Fitting a helical minibinder to a chromosome partitioning protein

This site on an alphaproteobacterial chromosome partitioning protein mixes oily side chains with charged and polar ones. A binder must cover the former without stranding the latter away from water or a partner. Every structure and binding outcome here is computed rather than measured.

Target: MAVISFMTTKGGSGKTTGSILFSTILAEQGASVCMIDADPNQPLVGWSTEALYPSSLTIIGDVHEDNILDMIEEQSAKHMFVVIDLEGSANLSTGYALTQSDLILIPLQPSKLDANEAAKTLKFILRQEKSSGKTISARAFWARTQAAYITRSTHDIGSQFEEAGIRFLKTSLIEREAFRGIFNYGRTLENLTNQQVPSLKKAKENATSFTNEIISLLKENRT

Starting binder, with two helices: MEFDIELLDALLNALSDLLNFFLDDGDGRFSPEQRQRPRRRFERAERRFERERRRRRRRRRRRRR

Predicted starting complex, target first:
Amino acid sequence: MAVISFMTTKGGSGKTTGSILFSTILAEQGASVCMIDADPNQPLVGWSTEALYPSSLTIIGDVHEDNILDMIEEQSAKHMFVVIDLEGSANLSTGYALTQSDLILIPLQPSKLDANEAAKTLKFILRQEKSSGKTISARAFWARTQAAYITRSTHDIGSQFEEAGIRFLKTSLIEREAFRGIFNYGRTLENLTNQQVPSLKKAKENATSFTNEIISLLKENRT
Amino acid sequence: MEFDIELLDALLNALSDLLNFFLDDGDGRFSPEQRQRPRRRFERAERRFERERRRRRRRRRRRRR
Repeated sequence: MAVISFMTTKGGSGKTTGSILFSTILAEQGASVCMIDADPNQPLVGWSTEALYPSSLTIIGDVHEDNILDMIEEQSAKHMFVVIDLEGSANLSTGYALTQSDLILIPLQPSKLDANEAAKTLKFILRQEKSSGKTISARAFWARTQAAYITRSTHDIGSQFEEAGIRFLKTSLIEREAFRGIFNYGRTLENLTNQQVPSLKKAKENATSFTNEIISLLKENRT
Repeated sequence: MEFDIELLDALLNALSDLLNFFLDDGDGRFSPEQRQRPRRRFERAERRFERERRRRRRRRRRRRR
């Protein structure tokens, strides 16, 4: 019933970490979640082949422009949340997902910022708004941050997004061994152990705050 | 259409309350009954959502036949 897309800038990363954290936090609470792997490299499908995750989480792949609209409609009728993991390319599948989503989430990584790619992403979103006649609700968030790491270039690109009308989440995803552990061990934060990763409690708090902020935005967008 | 909006809003409220409780209970300060209240609210909202979802799937199958 709620459709959320995670979309990175071209050449960026962090979308799959964000989409898995959001989806698995909800699924571990028993929410019905479908993740649609719309990235040609299929990182979610790859993860799911050996991962341990709740039965309330469904992961589907084999997504292309010919089926993505029907897939979103079908899955949104079956699940509480549909979470789409998008490639950062300006293509038909991405455009369809943007116009069908209740919220778009755009990770930005301080160490991998590219002002030209950020500008292309913003321009693509604006063009989708014009062509569809729909307002696209989007938020950016900082991914793989260190707690005290803010540079001039992160401020400048952050301002570029805000001038284009894309606000940031208050919650950043901190760079953490536990988040890498999800992929390295094929686990969720709930079924990782302190022997596998350090600071698991803080990782759960970071990811839960991130997830709760997204839920709050979904509530606002429906009034 | 309006029922769907109200149902999803109730579910999001219950889920947000549950997640906020999880964050607040980091030190294990709350009683078992305090932990069960947000869980029960969410479970009620989820059961209501699931009933409506099943009812709509049956309507769609009838229309396609």

Mutations are always in the binder. Each design is built on and compared with the current lead, initially the starting binder.

1. Q: Phe22 rests on target Thr208, and Asp27 forms a salt bridge with target Lys201. Does predicted affinity rise or fall with Phe22 to Met and Asp27 to Tyr? A: Likely neither, and the lead stays. Met22 meets target Gln29, while Tyr27 lies against target Lys204 and Glu205 and hydrogen-bonds to Thr208, perhaps offsetting the lost bridge.

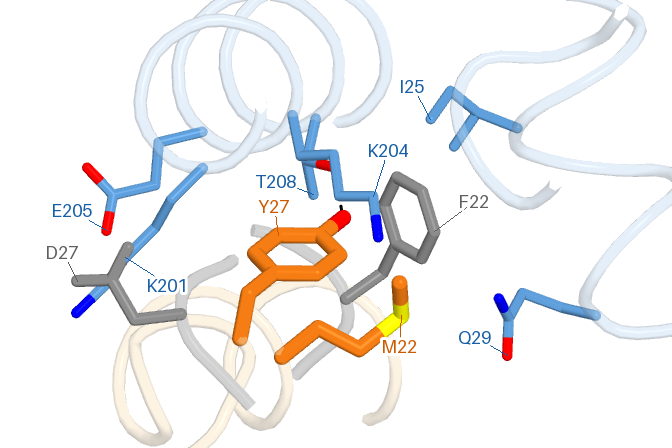
Phe22 to Met and Asp27 to Tyr near Gln29, Lys201 and Thr208, with old side chains gray, new ones orange and target residues blue. These views use one predicted model apiece and draw its polar contacts as dashes; some don't hold up in repeat predictions, and the text doesn't count them.

2. Q: Leu11 touches target Met80, and Arg39 hydrogen-bonds to target Gln29. Do Leu11 to Trp and Arg39 to Ile cost predicted affinity? A: Yes, the predicted loss is large. No reliable complex emerges; added bulk or lost charge could be responsible.

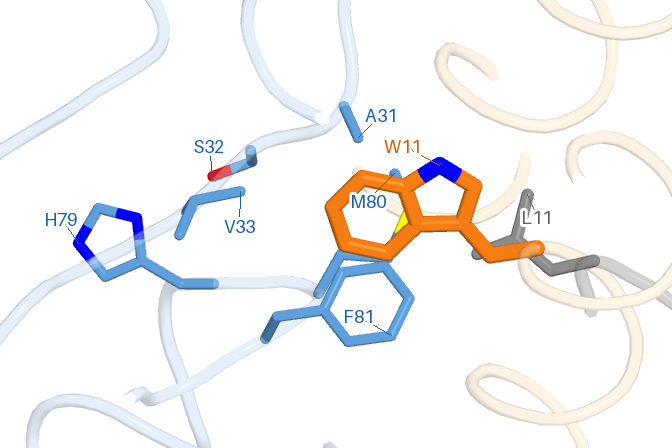
Leu11 to Trp, overlaid on the earlier pose, near target Met80 and Phe81.

3. Q: Leu15, in the first helix, nestles against target Leu26, Phe81 and Ile215. Does Leu15 to Trp strengthen or weaken the modelled complex? A: It greatly weakens the predicted complex, leaving the binder's placement uncertain. The indole is probably too big for this hydrophobic patch.

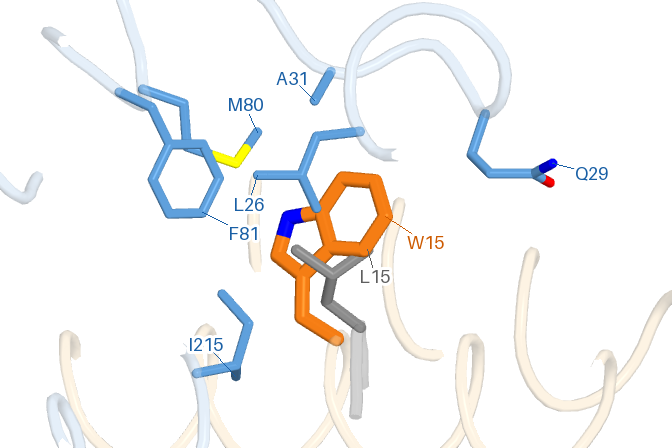
Leu15 to Trp near target Leu26, Phe81 and Ile215.

4. Q: Leu15 covers that patch, and Phe49 touches target Met80. Does the design with Leu15 to Lys and Phe49 to Tyr outperform the current lead? A: No, it is predicted to underperform, with no dependable pose. Burying lysine's charge is a plausible cost, though the tyrosine may contribute.

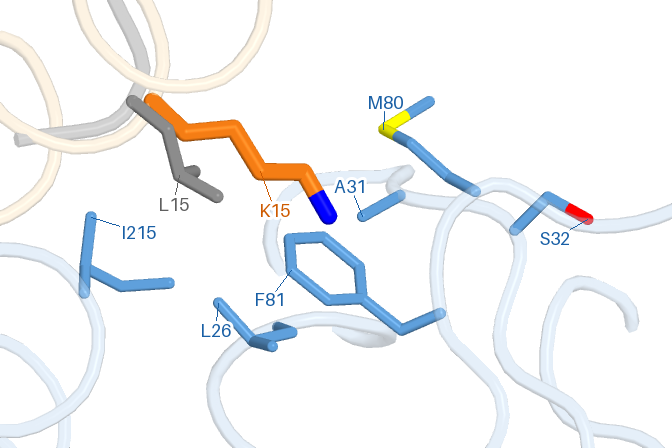
Leu15 to Lys, overlaid on the earlier pose, near target Leu26 and Phe81.

5. Q: Leu8 contacts target Met1 and Arg222, and Phe42 contacts target Ala31. Which way does computed binding move with Leu8 to Tyr and Phe42 to Ser? A: Downward, in the prediction, and the pose is uncertain. Serine's small size or tyrosine's hydroxyl could spoil nonpolar packing.

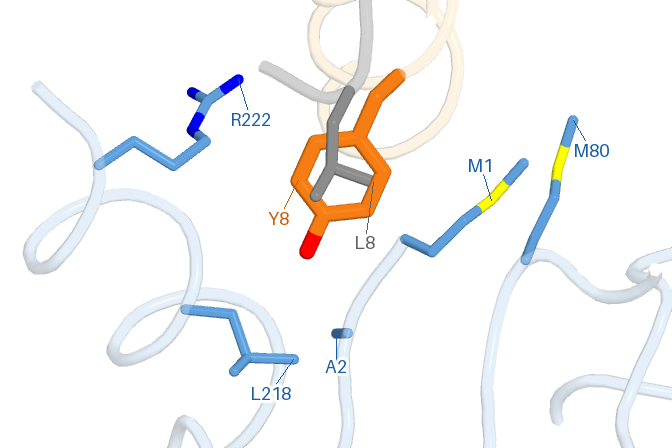
Leu8 to Tyr near target Met1, Met80 and Arg222.

6. Q: Arg39 hydrogen-bonds to target Gln29, and Arg53 lies along target Ala77 and Lys78. Are Arg39 to Asp and Arg53 to Tyr predicted to raise or lower affinity? A: They are predicted to lower it. No trustworthy pose appears. The second helix loses two positive charges, but their effects cannot be separated.

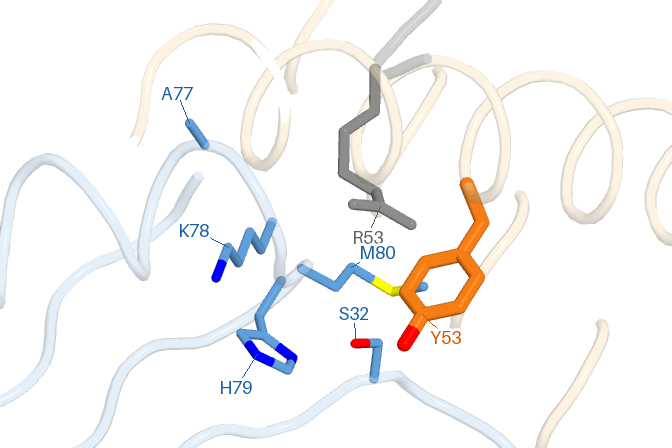
Arg53 to Tyr, overlaid on the earlier pose, near target Ala77 and Lys78.

7. Q: Asp4 has no lasting target contact, and Glu46 touches target Met80. Do Asp4 to His and Glu46 to Arg cost predicted affinity? A: No, predicted affinity rises, and this becomes the current lead. His4 grazes target Met1, Arg46 stays on Met80, and binder Phe22 moves from target Thr208 to Gln29. These contacts do not clearly explain the gain.

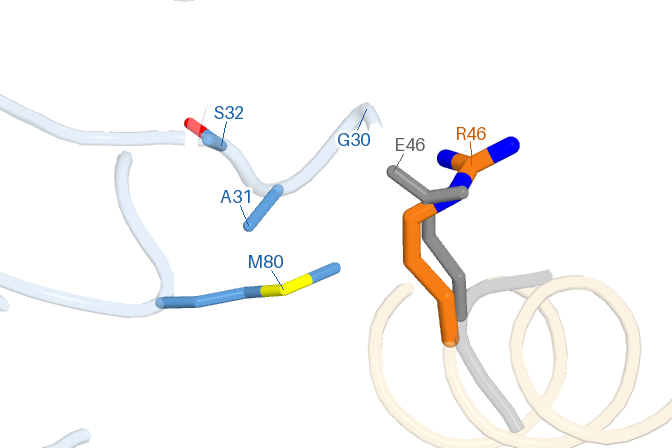
Glu46 to Arg near target Ala31 and Met80.

8. Q: Ile5 makes no consistent target contact, and Leu19 sits on target Thr208, Thr211 and Asn212. Do Ile5 to Glu and Leu19 to Phe strengthen or weaken the predicted complex? A: They greatly strengthen the modelled complex, and both are kept. Glu5 forms a salt bridge and a backbone hydrogen bond with target Arg222. Phe19 retains leucine's contacts and adds target Ile25, Leu26 and Gln29, spanning two helices. Binder Phe22 now meets target Lys204 and Glu205. Charge pairing and fuller packing may both help.

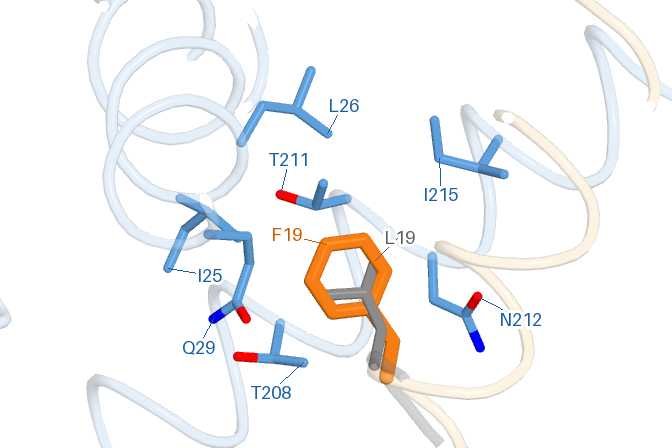
Leu19 to Phe among target Ile25, Leu26, Gln29 and Thr208.

9. Q: Glu5 pairs with target Arg222, and Leu23 rests on target Glu205 and Thr208. Does the design with Glu5 to Lys and Leu23 to His outperform the current lead? A: No, its predicted binding is weaker. His23 adds a hydrogen bond to target Ser209, but Lys5 only brushes Arg222. Trading a salt bridge for like charges may outweigh that addition.

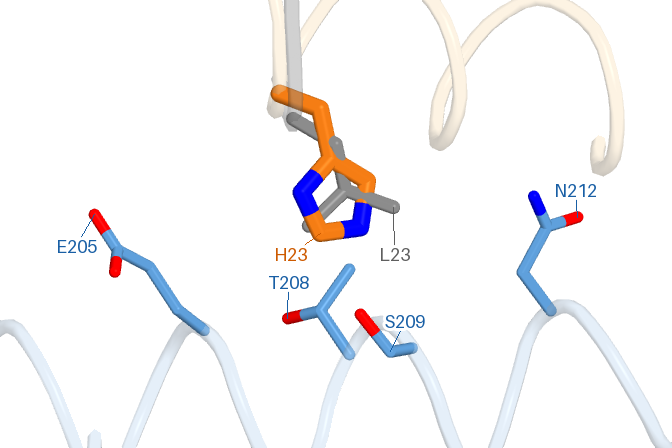
Leu23 to His near target Glu205, Thr208 and Ser209.

10. Q: Ser16 lightly touches target Asn212, Ile215 and Lys219. Which way does computed binding move with Ser16 to Asn? A: Sharply downward, by prediction, with no convincing pose. The helices may sit too close for the larger amide, and asparagine also favors helices poorly.

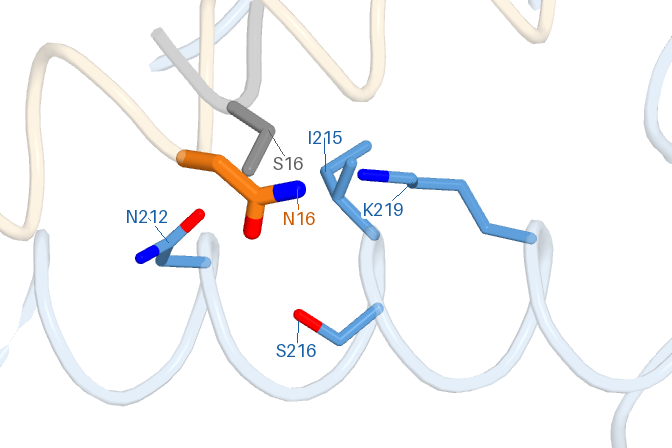
Ser16 to Asn, overlaid on the earlier pose, near target Asn212, Ile215 and Lys219.

11. Q: Leu18 now only skims target Gln29. Is Leu18 to Phe predicted to raise or lower affinity? A: It is expected to lower it substantially. Phe18 settles against Gln29, while binder Arg39 loses its hydrogen bond to that residue's backbone. The ring may crowd this corner, though the contacts hardly explain so large a drop.

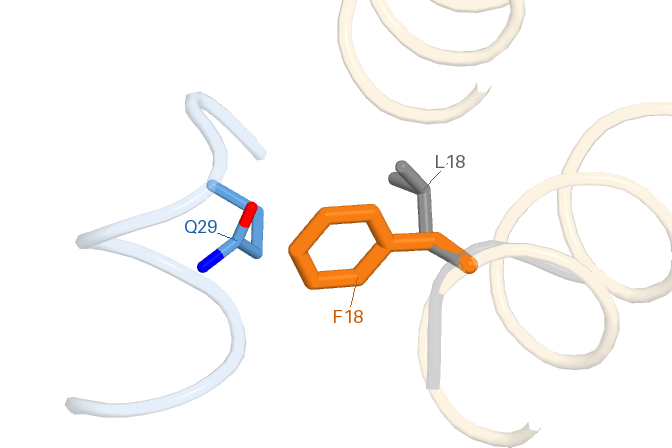
Leu18 to Phe beside target Gln29.

12. Q: Arg39 hydrogen-bonds to target Gln29's side chain and backbone. Does Arg39 to Lys cost predicted affinity? A: No, predicted affinity is roughly preserved, and the lead stays. Lys39 has no persistent target contact, while binder Leu18 and Phe42 close on Gln29. Arginine's hydrogen bonds thus seem dispensable.

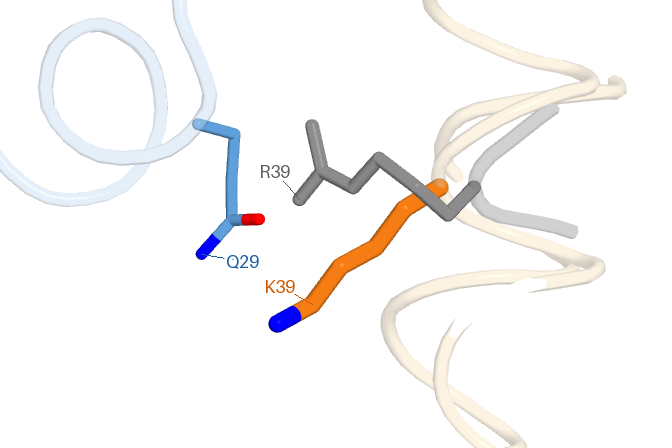
Arg39 to Lys beside target Gln29.

13. Q: Leu15 now contacts target Leu26 and Phe81. Does Leu15 to Tyr strengthen or weaken the predicted complex? A: It weakens the modelled complex. Tyr15 adds target Gln29, Ala31 and Ile215 and hydrogen-bonds to Leu26's backbone. However, binder Phe19 leaves Gln29, and binder Phe22 leaves target Lys204 and Glu205. As with tryptophan, bulk seems to disturb the fit.

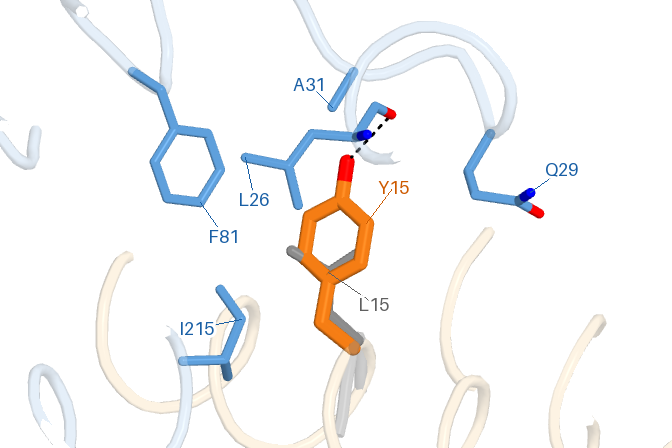
Leu15 to Tyr among target Leu26, Gln29, Ala31 and Phe81.

14. Q: Leu12 sits among target Phe81, Ile215, Leu218 and Lys219, and Leu23 on target Glu205 and Thr208. Does the design with Leu12 to Glu and Leu23 to Asn outperform the current lead? A: No, it is predicted to fall far behind. The binder shifts, Glu12 bonds to target Ser216 and Lys219, and Asn23 keeps only Glu205. The polar bonds probably cannot repay the lost hydrophobic packing.

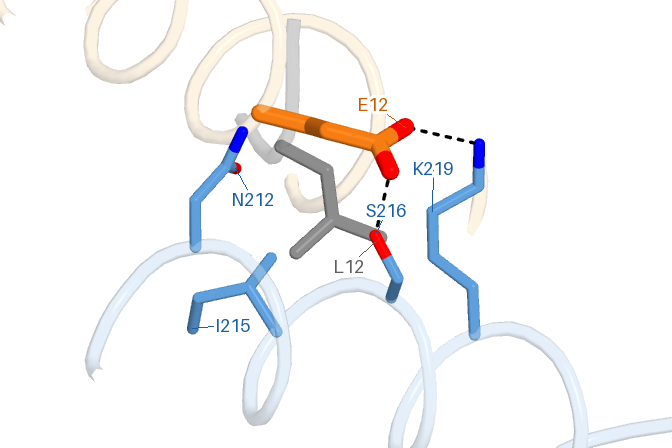
Leu12 to Glu near target Ser216 and Lys219, with the old binder overlaid on the new pose.

15. Q: Arg39 still hydrogen-bonds to target Gln29. Which way does computed binding move with Arg39 to Glu? A: Steeply downward in the prediction, with no reliable placement. Lysine is tolerated, while the designs carrying Ile, Asp or Glu here all decline, suggesting that positive charge matters.

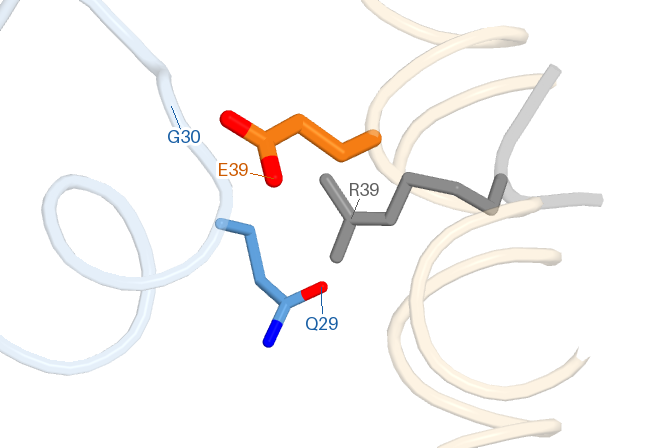
Arg39 to Glu near target Gln29 and Gly30.

16. Q: Arg46 lies against target Met80. Is Arg46 to His predicted to raise or lower affinity? A: It is predicted to lower it a great deal. His46 still touches Met80, but binder Leu8 leaves target Ala2 and binder Phe49 leaves target His79. Arginine's reach or charge may matter; the contacts do not settle it.

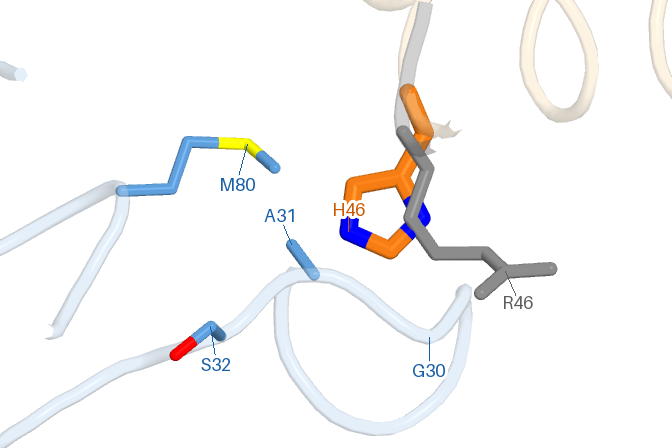
Arg46 to His near target Ala31 and Met80.

17. Q: Leu8 touches target Met1, Ala2 and Arg222. Does Leu8 to Phe cost predicted affinity? A: No, it gains predicted affinity and becomes the current lead. Phe8 keeps those neighbors and adds target Met80 and Phe81, probably filling spare hydrophobic space. A ring therefore seems to fit, so design 5 may have suffered from tyrosine's hydroxyl or from Ser42.

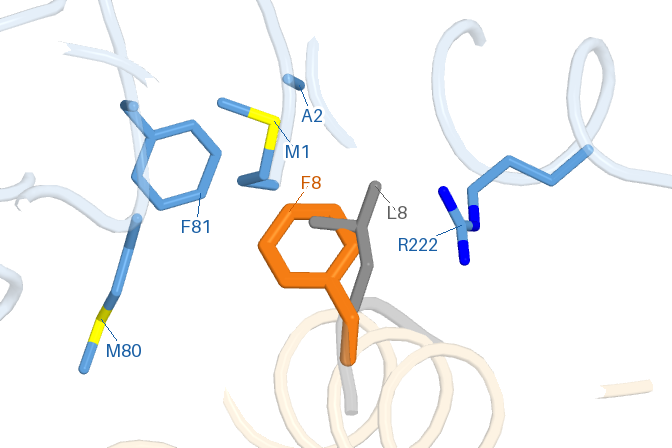
Leu8 to Phe among target Met1, Met80, Phe81 and Arg222.

18. Q: Leu11 contacts target Met80, and Phe22 covers target Lys204, Glu205 and Thr208. Do Leu11 to Val and Phe22 to Gln strengthen or weaken the modelled complex? A: They greatly weaken the predicted complex. The binder moves: Val11 meets target Ile215, Gln22 touches Lys204 and hydrogen-bonds to Thr208, and binder Glu5 loses target Arg222. Reduced nonpolar surface at either position could explain the slippage.

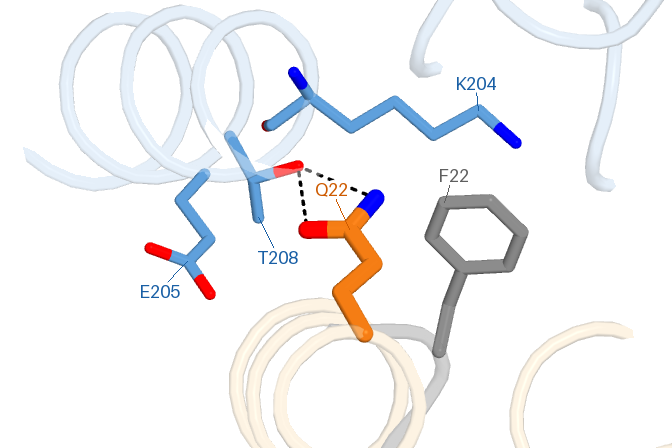
Phe22 to Gln near target Lys204, Glu205 and Thr208, with the old binder overlaid on the new pose.

Design 17 is the best overall, carrying Asp4 to His, Ile5 to Glu, Leu8 to Phe, Leu19 to Phe and Glu46 to Arg. Its interface is confidently modelled, and it is predicted to bind far better than the starting binder.

Final binder: MEFHEELFDALLNALSDLFNFFLDDGDGRFSPEQRQRPRRRFERARRRFERERRRRRRRRRRRRR

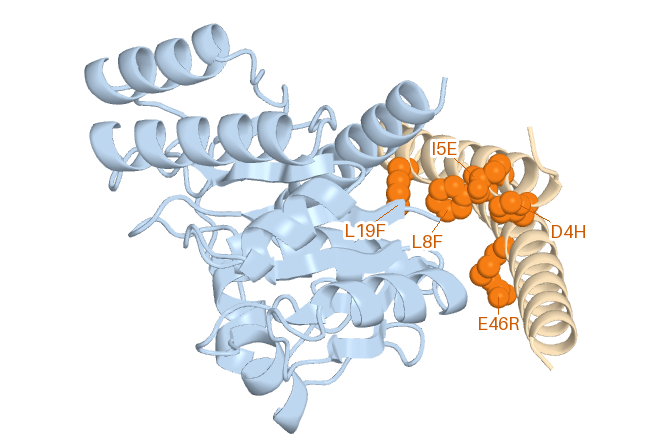
The final complex, with the target pale blue, the binder pale orange and the changed side chains as orange spheres.

The predictions favor a first helix whose hydrophobic side chains are sized to the target: Phe8 toward target Met80 and Phe81, Leu12 and Leu15 around target Phe81, and Phe19 between target Leu26 and Thr208. Binder Leu11, Phe22 and Leu23 extend this face, and Glu5 pairs with target Arg222. Of these, only positions 8 and 15 are tested singly. Elsewhere, the predictions favor a small Ser16 beside target Asn212, Arg or Lys at binder position 39, and Arg46 over target Met80.

They disfavor aromatic rings at binder positions 15 and 18, Asn at 16, acids at 39 and His at 46. Paired mutations also caution against putting charges at 12 or 15. Extra contacts appear to help only when the surrounding fit survives.